Biochemist: The target is a GDSL family lipase from Bacillota. Its site mixes exposed aromatic rings with acidic side chains and polar loops, so a binder must cover greasy surface without stranding polar groups.

Target sequence: MPTIVALGDSITYGYPFTPDVSWVERLRRETGWKVINSGVSGDTFDDMALRLETDVFTHKPDIVILMGGTNDVYVGLSQPRIQKSFKAIIDALEAENIKIIVGIPLPVDDATERPLQLWRSWLRQFCEDKGIAIIDFHQDFMDERGKMKEDLFLDGCHPRVKGYEIMGERVIKSLAELDLLIRKS

Starting binder, 90 residues: EPNYLFFAMPERIAAKAERLGGLVKVDLKIGEKKVKVEFDWKEYQKMTNEERVEYVKEKERKLKEAVDYGRSKGYTPEEIFKIFMESLNA

This is the structural model for those sequences.
Amino acid sequence: MPTIVALGDSITYGYPFTPDVSWVERLRRETGWKVINSGVSGDTFDDMALRLETDVFTHKPDIVILMGGTNDVYVGLSQPRIQKSFKAIIDALEAENIKIIVGIPLPVDDATERPLQLWRSWLRQFCEDKGIAIIDFHQDFMDERGKMKEDLFLDGCHPRVKGYEIMGERVIKSLAELDLLIRKS
Amino acid sequence: EPNYLFFAMPERIAAKAERLGGLVKVDLKIGEKKVKVEFDWKEYQKMTNEERVEYVKEKERKLKEAVDYGRSKGYTPEEIFKIFMESLNA
């Protein structure tokens, strides 16, 4: 049974609700695994990097589910700068022989969606090139017209309870598909 | 442009209130506009999820007043966020 740390921001934490609403707690309940929610509201990748010892390594995880970039975009960091801080986390986790799974972040309802989509595109390609598994949370929040499903959100970026439930279903499905693919190859 | 920074501000206050396990007060001044925002972690923990939504939305509304004022006076989102972070960490 693996130990999993979910490293991320407010949408990993489960803001504004209790962490038991987060997709992270749903994963813990459904699997019975040791799953730690290390979501911190407002974090950039630089912020996450500063707390790797206390919030990740101390738990001795087998797996880290990493999701972020939304706050980096909000605060105006360039794509190369975000890529650099993200890679620094990837490198630190790999140095500890921790398996990495990357969450693709949700849409937002404003002009920051444009650079956030550039971040998602880069992130998908980077993970594909490195053989890093992803959990595509983004796809479940888009309608057939390619627009954000606003009824799943409290505001321009934070999910309602139903939105977090959808993320919980996605993480379970994605991990099952990963195990299935590994077993069949 | 959109006032997306006011979405990020309440969650950062909440994070500090959680870390401290108590009451956080933020006195935000942007130009001549002053707003006061409080976040009481102990009371927040007692709230239902529906009550939490109303609680954070009230914080958002107060912060939006200062954000909208600052934007009308030519402050950039980055300048407003910097002022907020200084107030939060004061």

Structural biologist: The structures here are models, and every effect on binding is a prediction drawn from them. Each round alters the parent sequence, meaning the best design so far.

Biochemist: What comes of phenylalanine in place of the binder's Arg52?

Structural biologist: Arg52, in helix 3, rests against the target's Phe17 and Thr18. The change is predicted to be very damaging. No reliable binding arrangement emerges, so the cause is unclear, though a rigid ring may fit poorly where a flexible, polar chain lay.

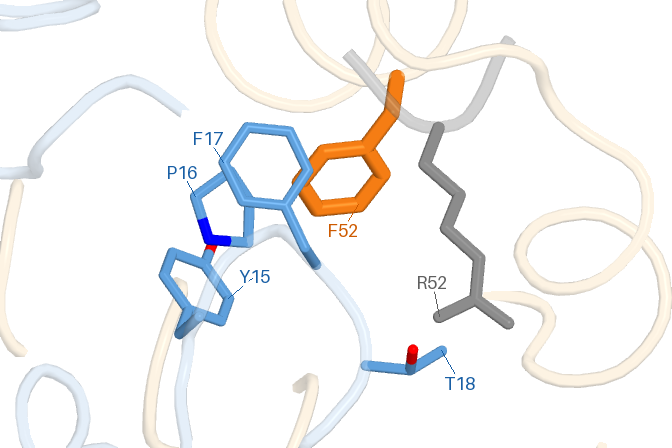
Phenylalanine in place of Arg52 near target Phe17 and Thr18, with the old side chain gray, the new one orange and target residues blue. Throughout, dashed lines are the polar contacts of just the one model drawn; the text counts only contacts that most of the models share.

Biochemist: And serine in place of Pro2?

Structural biologist: Pro2, in the binder's opening loop, has no lasting target contact. Serine comes out ahead in the prediction and is kept. It only grazes target Asp110, but binder Arg12 and Asn49 gain hydrogen bonds to target Asn71 and Thr18. A freer loop may let the binder settle.

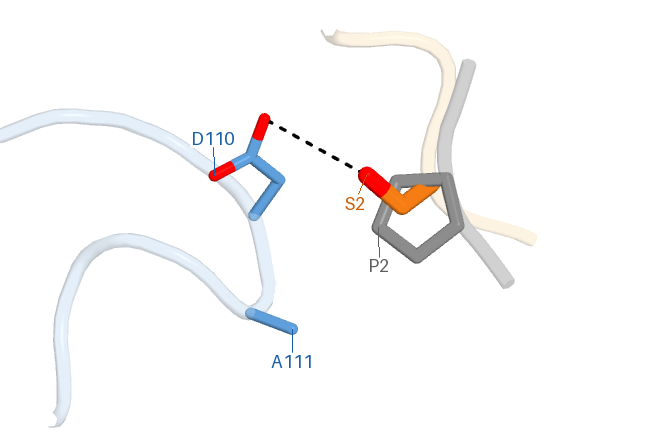
Serine in place of Pro2, with target Asp110 and Ala111.

Biochemist: What about isoleucine in place of Val53?

Structural biologist: This helix 3 valine lies against target Phe17 and Leu154. Predicted binding is reduced. Isoleucine keeps those partners, but binder Arg52 loses target Pro16 and binder Arg12 loses target Asn71, suggesting that the extra bulk displaces the binder.

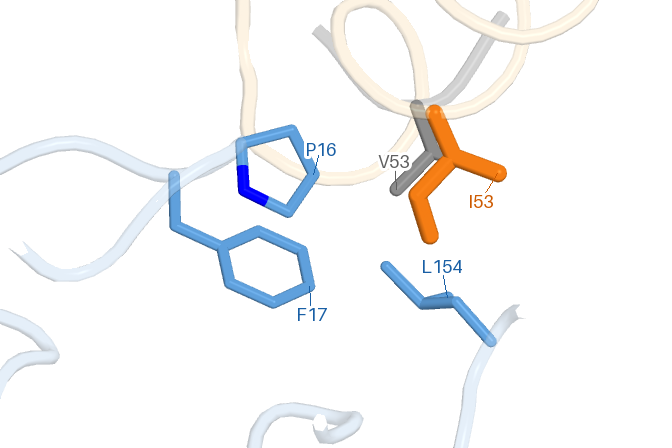
Isoleucine in place of Val53, with target Pro16, Phe17 and Leu154.

Biochemist: Suppose helix 1 has glutamine in place of Glu11 and valine in place of Ala15.

Structural biologist: Glu11 hydrogen-bonds to target Ser10, His158 and the Gly42 backbone, and lies against Tyr15 and Ser41. Binder Ala15 also meets Ser41. The pair is expected to hurt badly, leaving no dependable model of the complex. Lost charge or added bulk could be responsible.

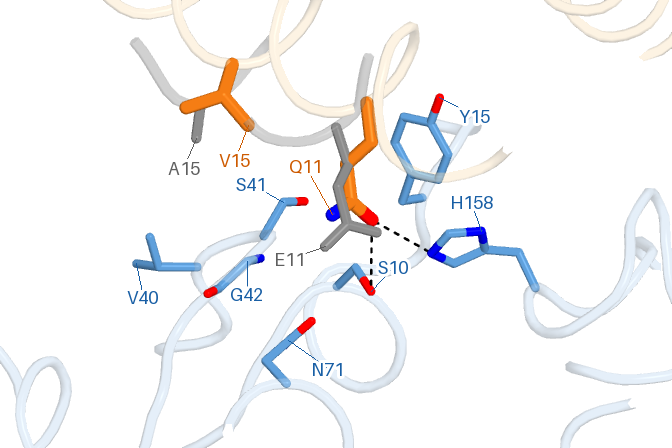
Glutamine in place of Glu11 and valine in place of Ala15, with target Ser10, Ser41 and His158.

Biochemist: And arginine in place of Glu11, with leucine in place of Ser87?

Structural biologist: Glu11 has that same polar network, while Ser87, in helix 4, has no regular partner. This comes out far behind in the prediction, with no trustworthy placement. Charge reversal at the interface is the likelier cause, but the changes aren't separated.

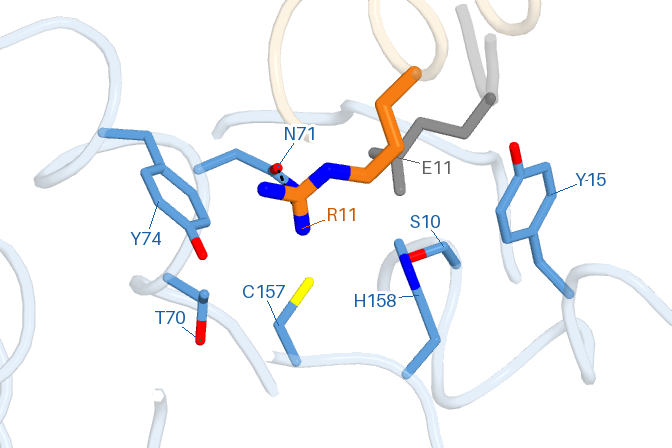
Arginine in place of Glu11, with target Ser10, Tyr15 and His158.

Biochemist: How does aspartate in place of Glu60 fare?

Structural biologist: Glu60, in helix 3, sits near a like charge, target Asp155. Shortening it is predicted to be damaging. Aspartate withdraws from the target, which ought to ease repulsion, so the contacts don't explain this.

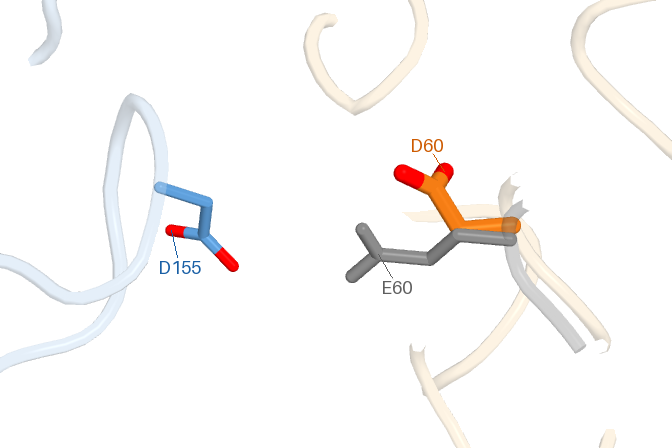
Aspartate in place of Glu60, with target Asp155.

Biochemist: What of leucine in place of Glu78?

Structural biologist: Glu78, in helix 4, makes no consistent target contact. Predicted binding is improved, and leucine stays. It finds no partner either, and binder Ala15 leaves target Ser41, so any benefit may arise within the binder.

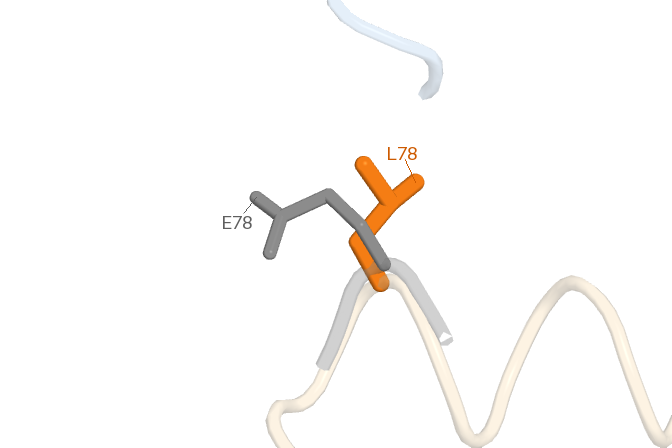
Leucine in place of Glu78, with no target residue near enough to draw.

Biochemist: And histidine in place of Tyr4?

Structural biologist: This loop tyrosine leans on target Tyr74, and its backbone hydrogen-bonds to target Asp110. The change is expected to hurt. Histidine touches Tyr74, Asp110 and Thr112 and bonds to Asp110, but binder Ser2 loses the hydrogen bond it has by now formed with that aspartate. The trade may be unfavorable here.

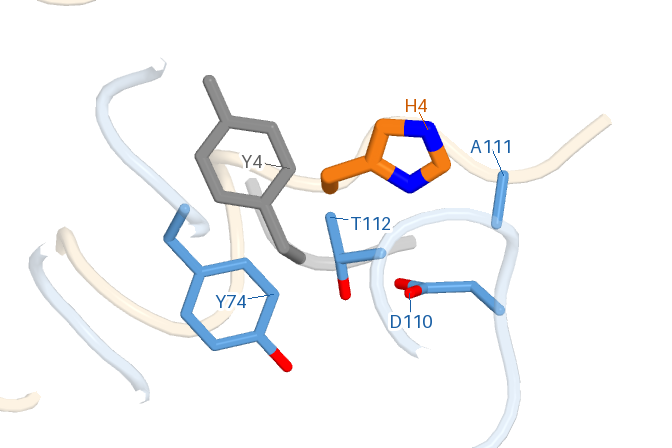
Histidine in place of Tyr4, with target Tyr74, Asp110 and Thr112.

Biochemist: What does valine in place of Ala8 do?

Structural biologist: Ala8, in helix 1, has no stable hold on the target. Valine comes out far behind in the prediction. It reaches target Tyr74, but the binder shifts, breaking the Ser2 bond and pulling Glu11 off target Tyr15. This parent sequence seems to lack room for it.

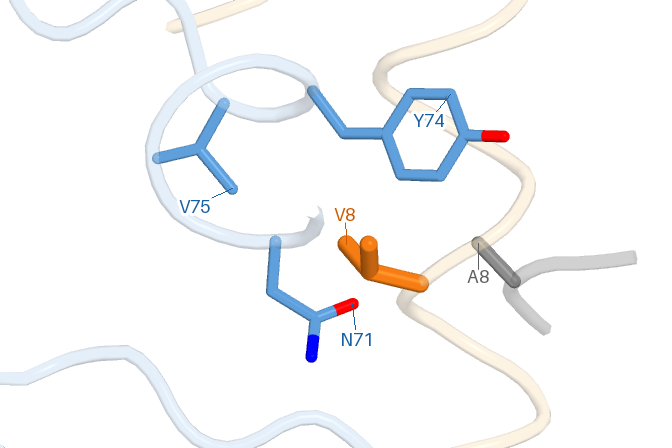
Valine in place of Ala8, with target Asn71, Tyr74 and Val75.

Biochemist: How about lysine in place of Asn49?

Structural biologist: Asn49, in helix 3, touches target Phe17 and hydrogen-bonds to Thr18, including its backbone. Predicted binding is reduced. Lysine stretches across target Phe17, Val21 and Val161 without those bonds, and binder Lys57 nears the like charge of target Arg160. The added packing apparently doesn't compensate.

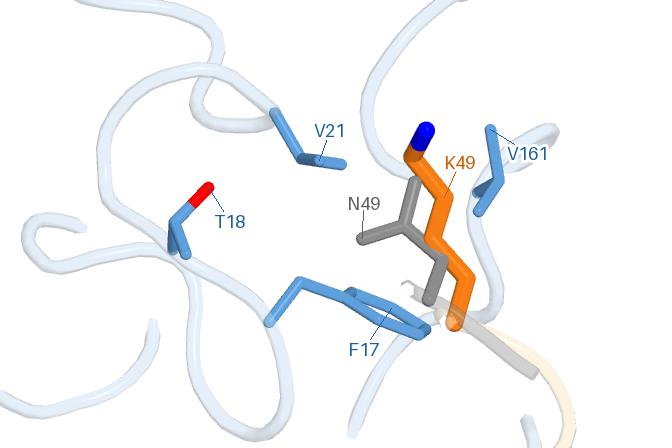
Lysine in place of Asn49, with target Phe17, Thr18, Val21 and Val161.

Biochemist: And lysine in place of Phe7, together with serine in place of Arg12?

Structural biologist: Both are in helix 1. Phe7 covers target Asp155, Gly156 and Cys157, while Arg12 hydrogen-bonds to target Asn71 and the Gly42 backbone. Together the changes are predicted to be damaging. The binder docks differently, with Lys7 forming a salt bridge to target Asp47 and Ser12 meeting target Tyr15 and Pro16. Either original residue may help set the orientation.

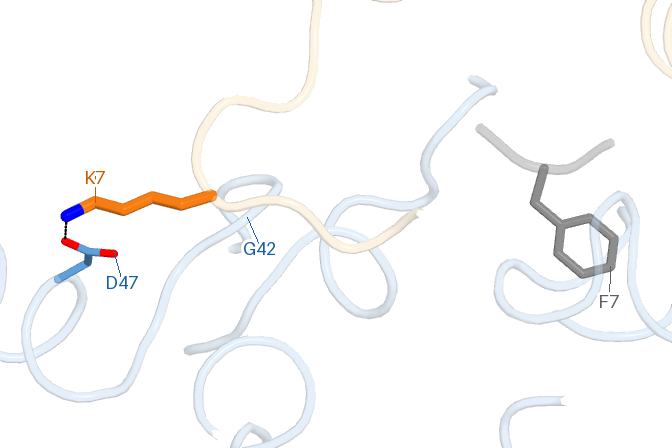
Lysine in place of Phe7, with target Gly42 and Asp47.

Biochemist: What follows from methionine in place of Tyr44?

Structural biologist: Tyr44, in helix 2, hydrogen-bonds to the backbone of target Pro16. Methionine is predicted to be advantageous and is carried forward. It scarcely touches Pro16, but binder Arg52 moves its hydrogen bond from the target's Phe17 backbone to Pro16, and binder Ala14 reaches target Tyr15. Removing the ring may let its neighbors seat better.

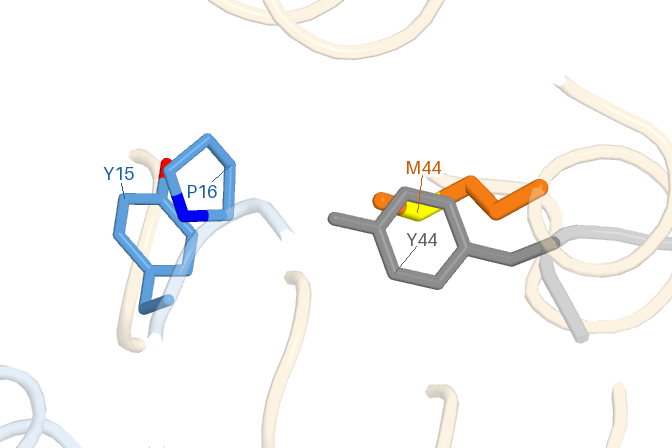
Methionine in place of Tyr44, with target Tyr15 and Pro16.

Biochemist: And asparagine in place of Leu5?

Structural biologist: Leu5, in helix 1, sits against target Tyr74. The change comes out behind in the prediction. Residue 5 now meets target Asp110, bonding through its backbone, which probably can't replace nonpolar cover for the ring.

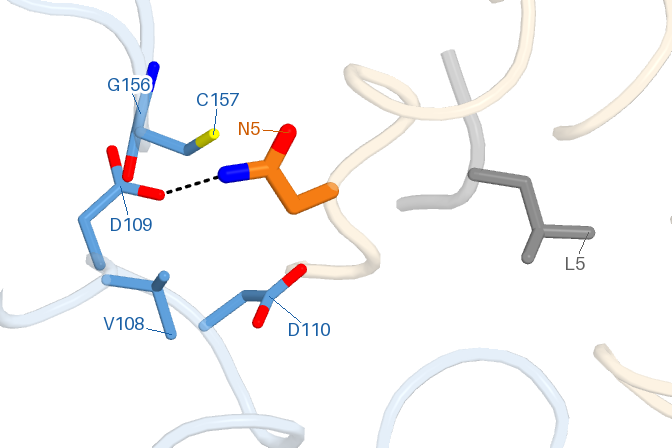
Asparagine in place of Leu5, with target Asp109 and Asp110.

Biochemist: What about lysine in place of Glu11, alone?

Structural biologist: Glu11 still bonds to target Ser10, His158 and Gly42. Predicted binding is sharply reduced. Yet lysine hydrogen-bonds to target Ser10, Asn71 and His158, so contacts alone mislead. Alongside the glutamine and arginine rounds, this suggests the pocket prefers a negatively charged hydrogen-bond acceptor.

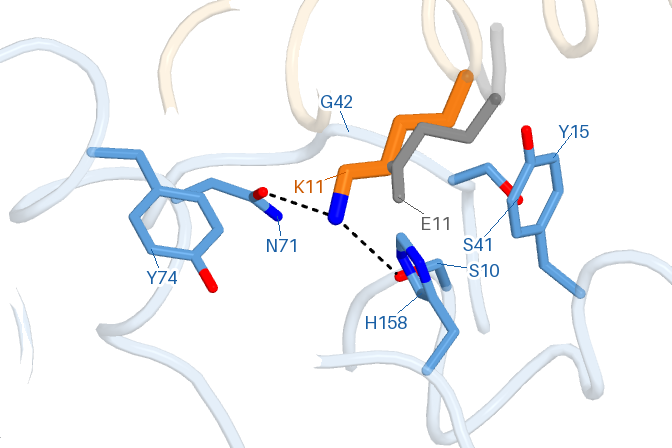
Lysine in place of Glu11, with target Ser10, Asn71 and His158.

Biochemist: Suppose we combine histidine in place of Tyr4 with valine in place of Ala8.

Structural biologist: In this parent sequence, Tyr4 bonds through its backbone to target Asp110, and Ala8 touches target Tyr74. The pair is expected to help, and both are kept. His4 hydrogen-bonds to target Tyr74, Asp109 and Asp110, while Val8 nestles against target Asn71, Tyr74 and Val75. Each hurt alone, so perhaps the smaller ring makes room for valine, though Met44 has also arrived since.

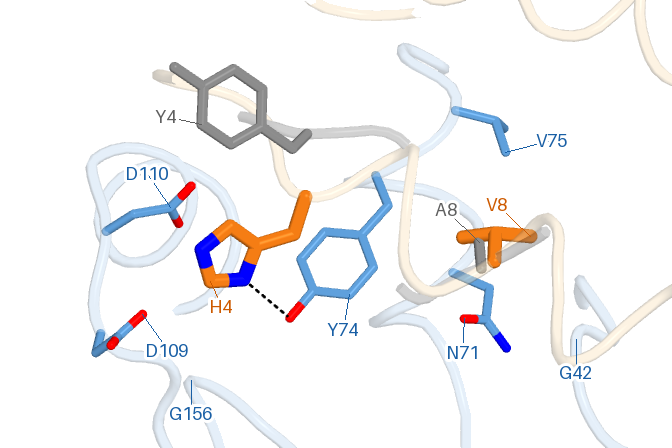
Histidine in place of Tyr4 and valine in place of Ala8, with target Asn71, Tyr74, Val75 and Asp110.

Biochemist: And alanine in place of Pro10, with aspartate in place of Glu60?

Structural biologist: Pro10, in helix 1, brushes target Tyr15, and Glu60 remains near target Asp155. The pair comes out ahead in the prediction and is retained. Both contacts stay much the same, while binder Val8 gains target Gly42. Alanine may regularize the helix, and aspartate hurt alone earlier, but neither change is isolated here.

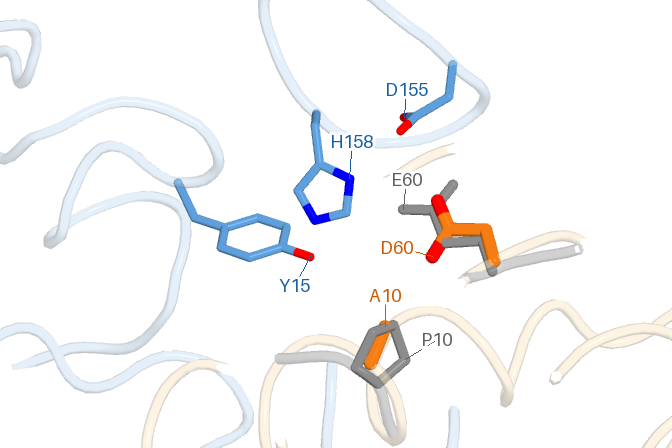
Alanine in place of Pro10 and aspartate in place of Glu60, with target Tyr15, Asp155 and His158.

Biochemist: Which design is best overall?

Structural biologist: That one, carrying Ser2, His4, Val8, Ala10, Met44, Asp60 and Leu78. It comes out far ahead of the start in the prediction, with a confidently modeled interface.

Final sequence: ESNHLFFVMAERIAAKAERLGGLVKVDLKIGEKKVKVEFDWKEMQKMTNEERVEYVKEKDRKLKEAVDYGRSKGYTPLEIFKIFMESLNA

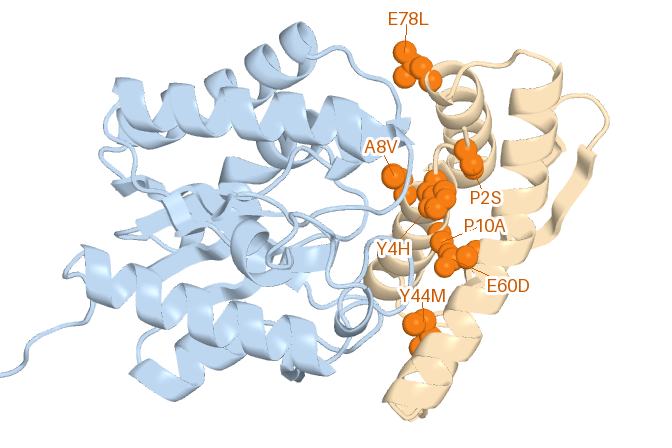
The final complex, with the target pale blue, the binder pale orange and side chains that differ from the start as orange spheres.

Biochemist: So what does this target want?

Structural biologist: The predictions favor a binder anchored by helix 1, with glutamate at 11 bonding to target Ser10 and His158. The best design flanks it with aromatic Phe7 over the target's Asp155 to His158 loop, and Arg12 pairing with target Asp47, though these two are only varied together. Target Tyr74 and Val75 suit nonpolar cover from binder Leu5, Val8 and Phe81, provided Val8 comes with His4, which bonds to target Asp110. Around target Pro16 and Phe17, the models favor short, polar Asn49, flexible Arg52 and compact Val53 on the binder, with methionine at 44.

They disfavor positive charge at binder position 11, lysine at 49, phenylalanine at 52, extra bulk at 53 and asparagine at 5. Positions 4, 8 and 60 depend on their context, and gaining contacts does not by itself improve predicted binding.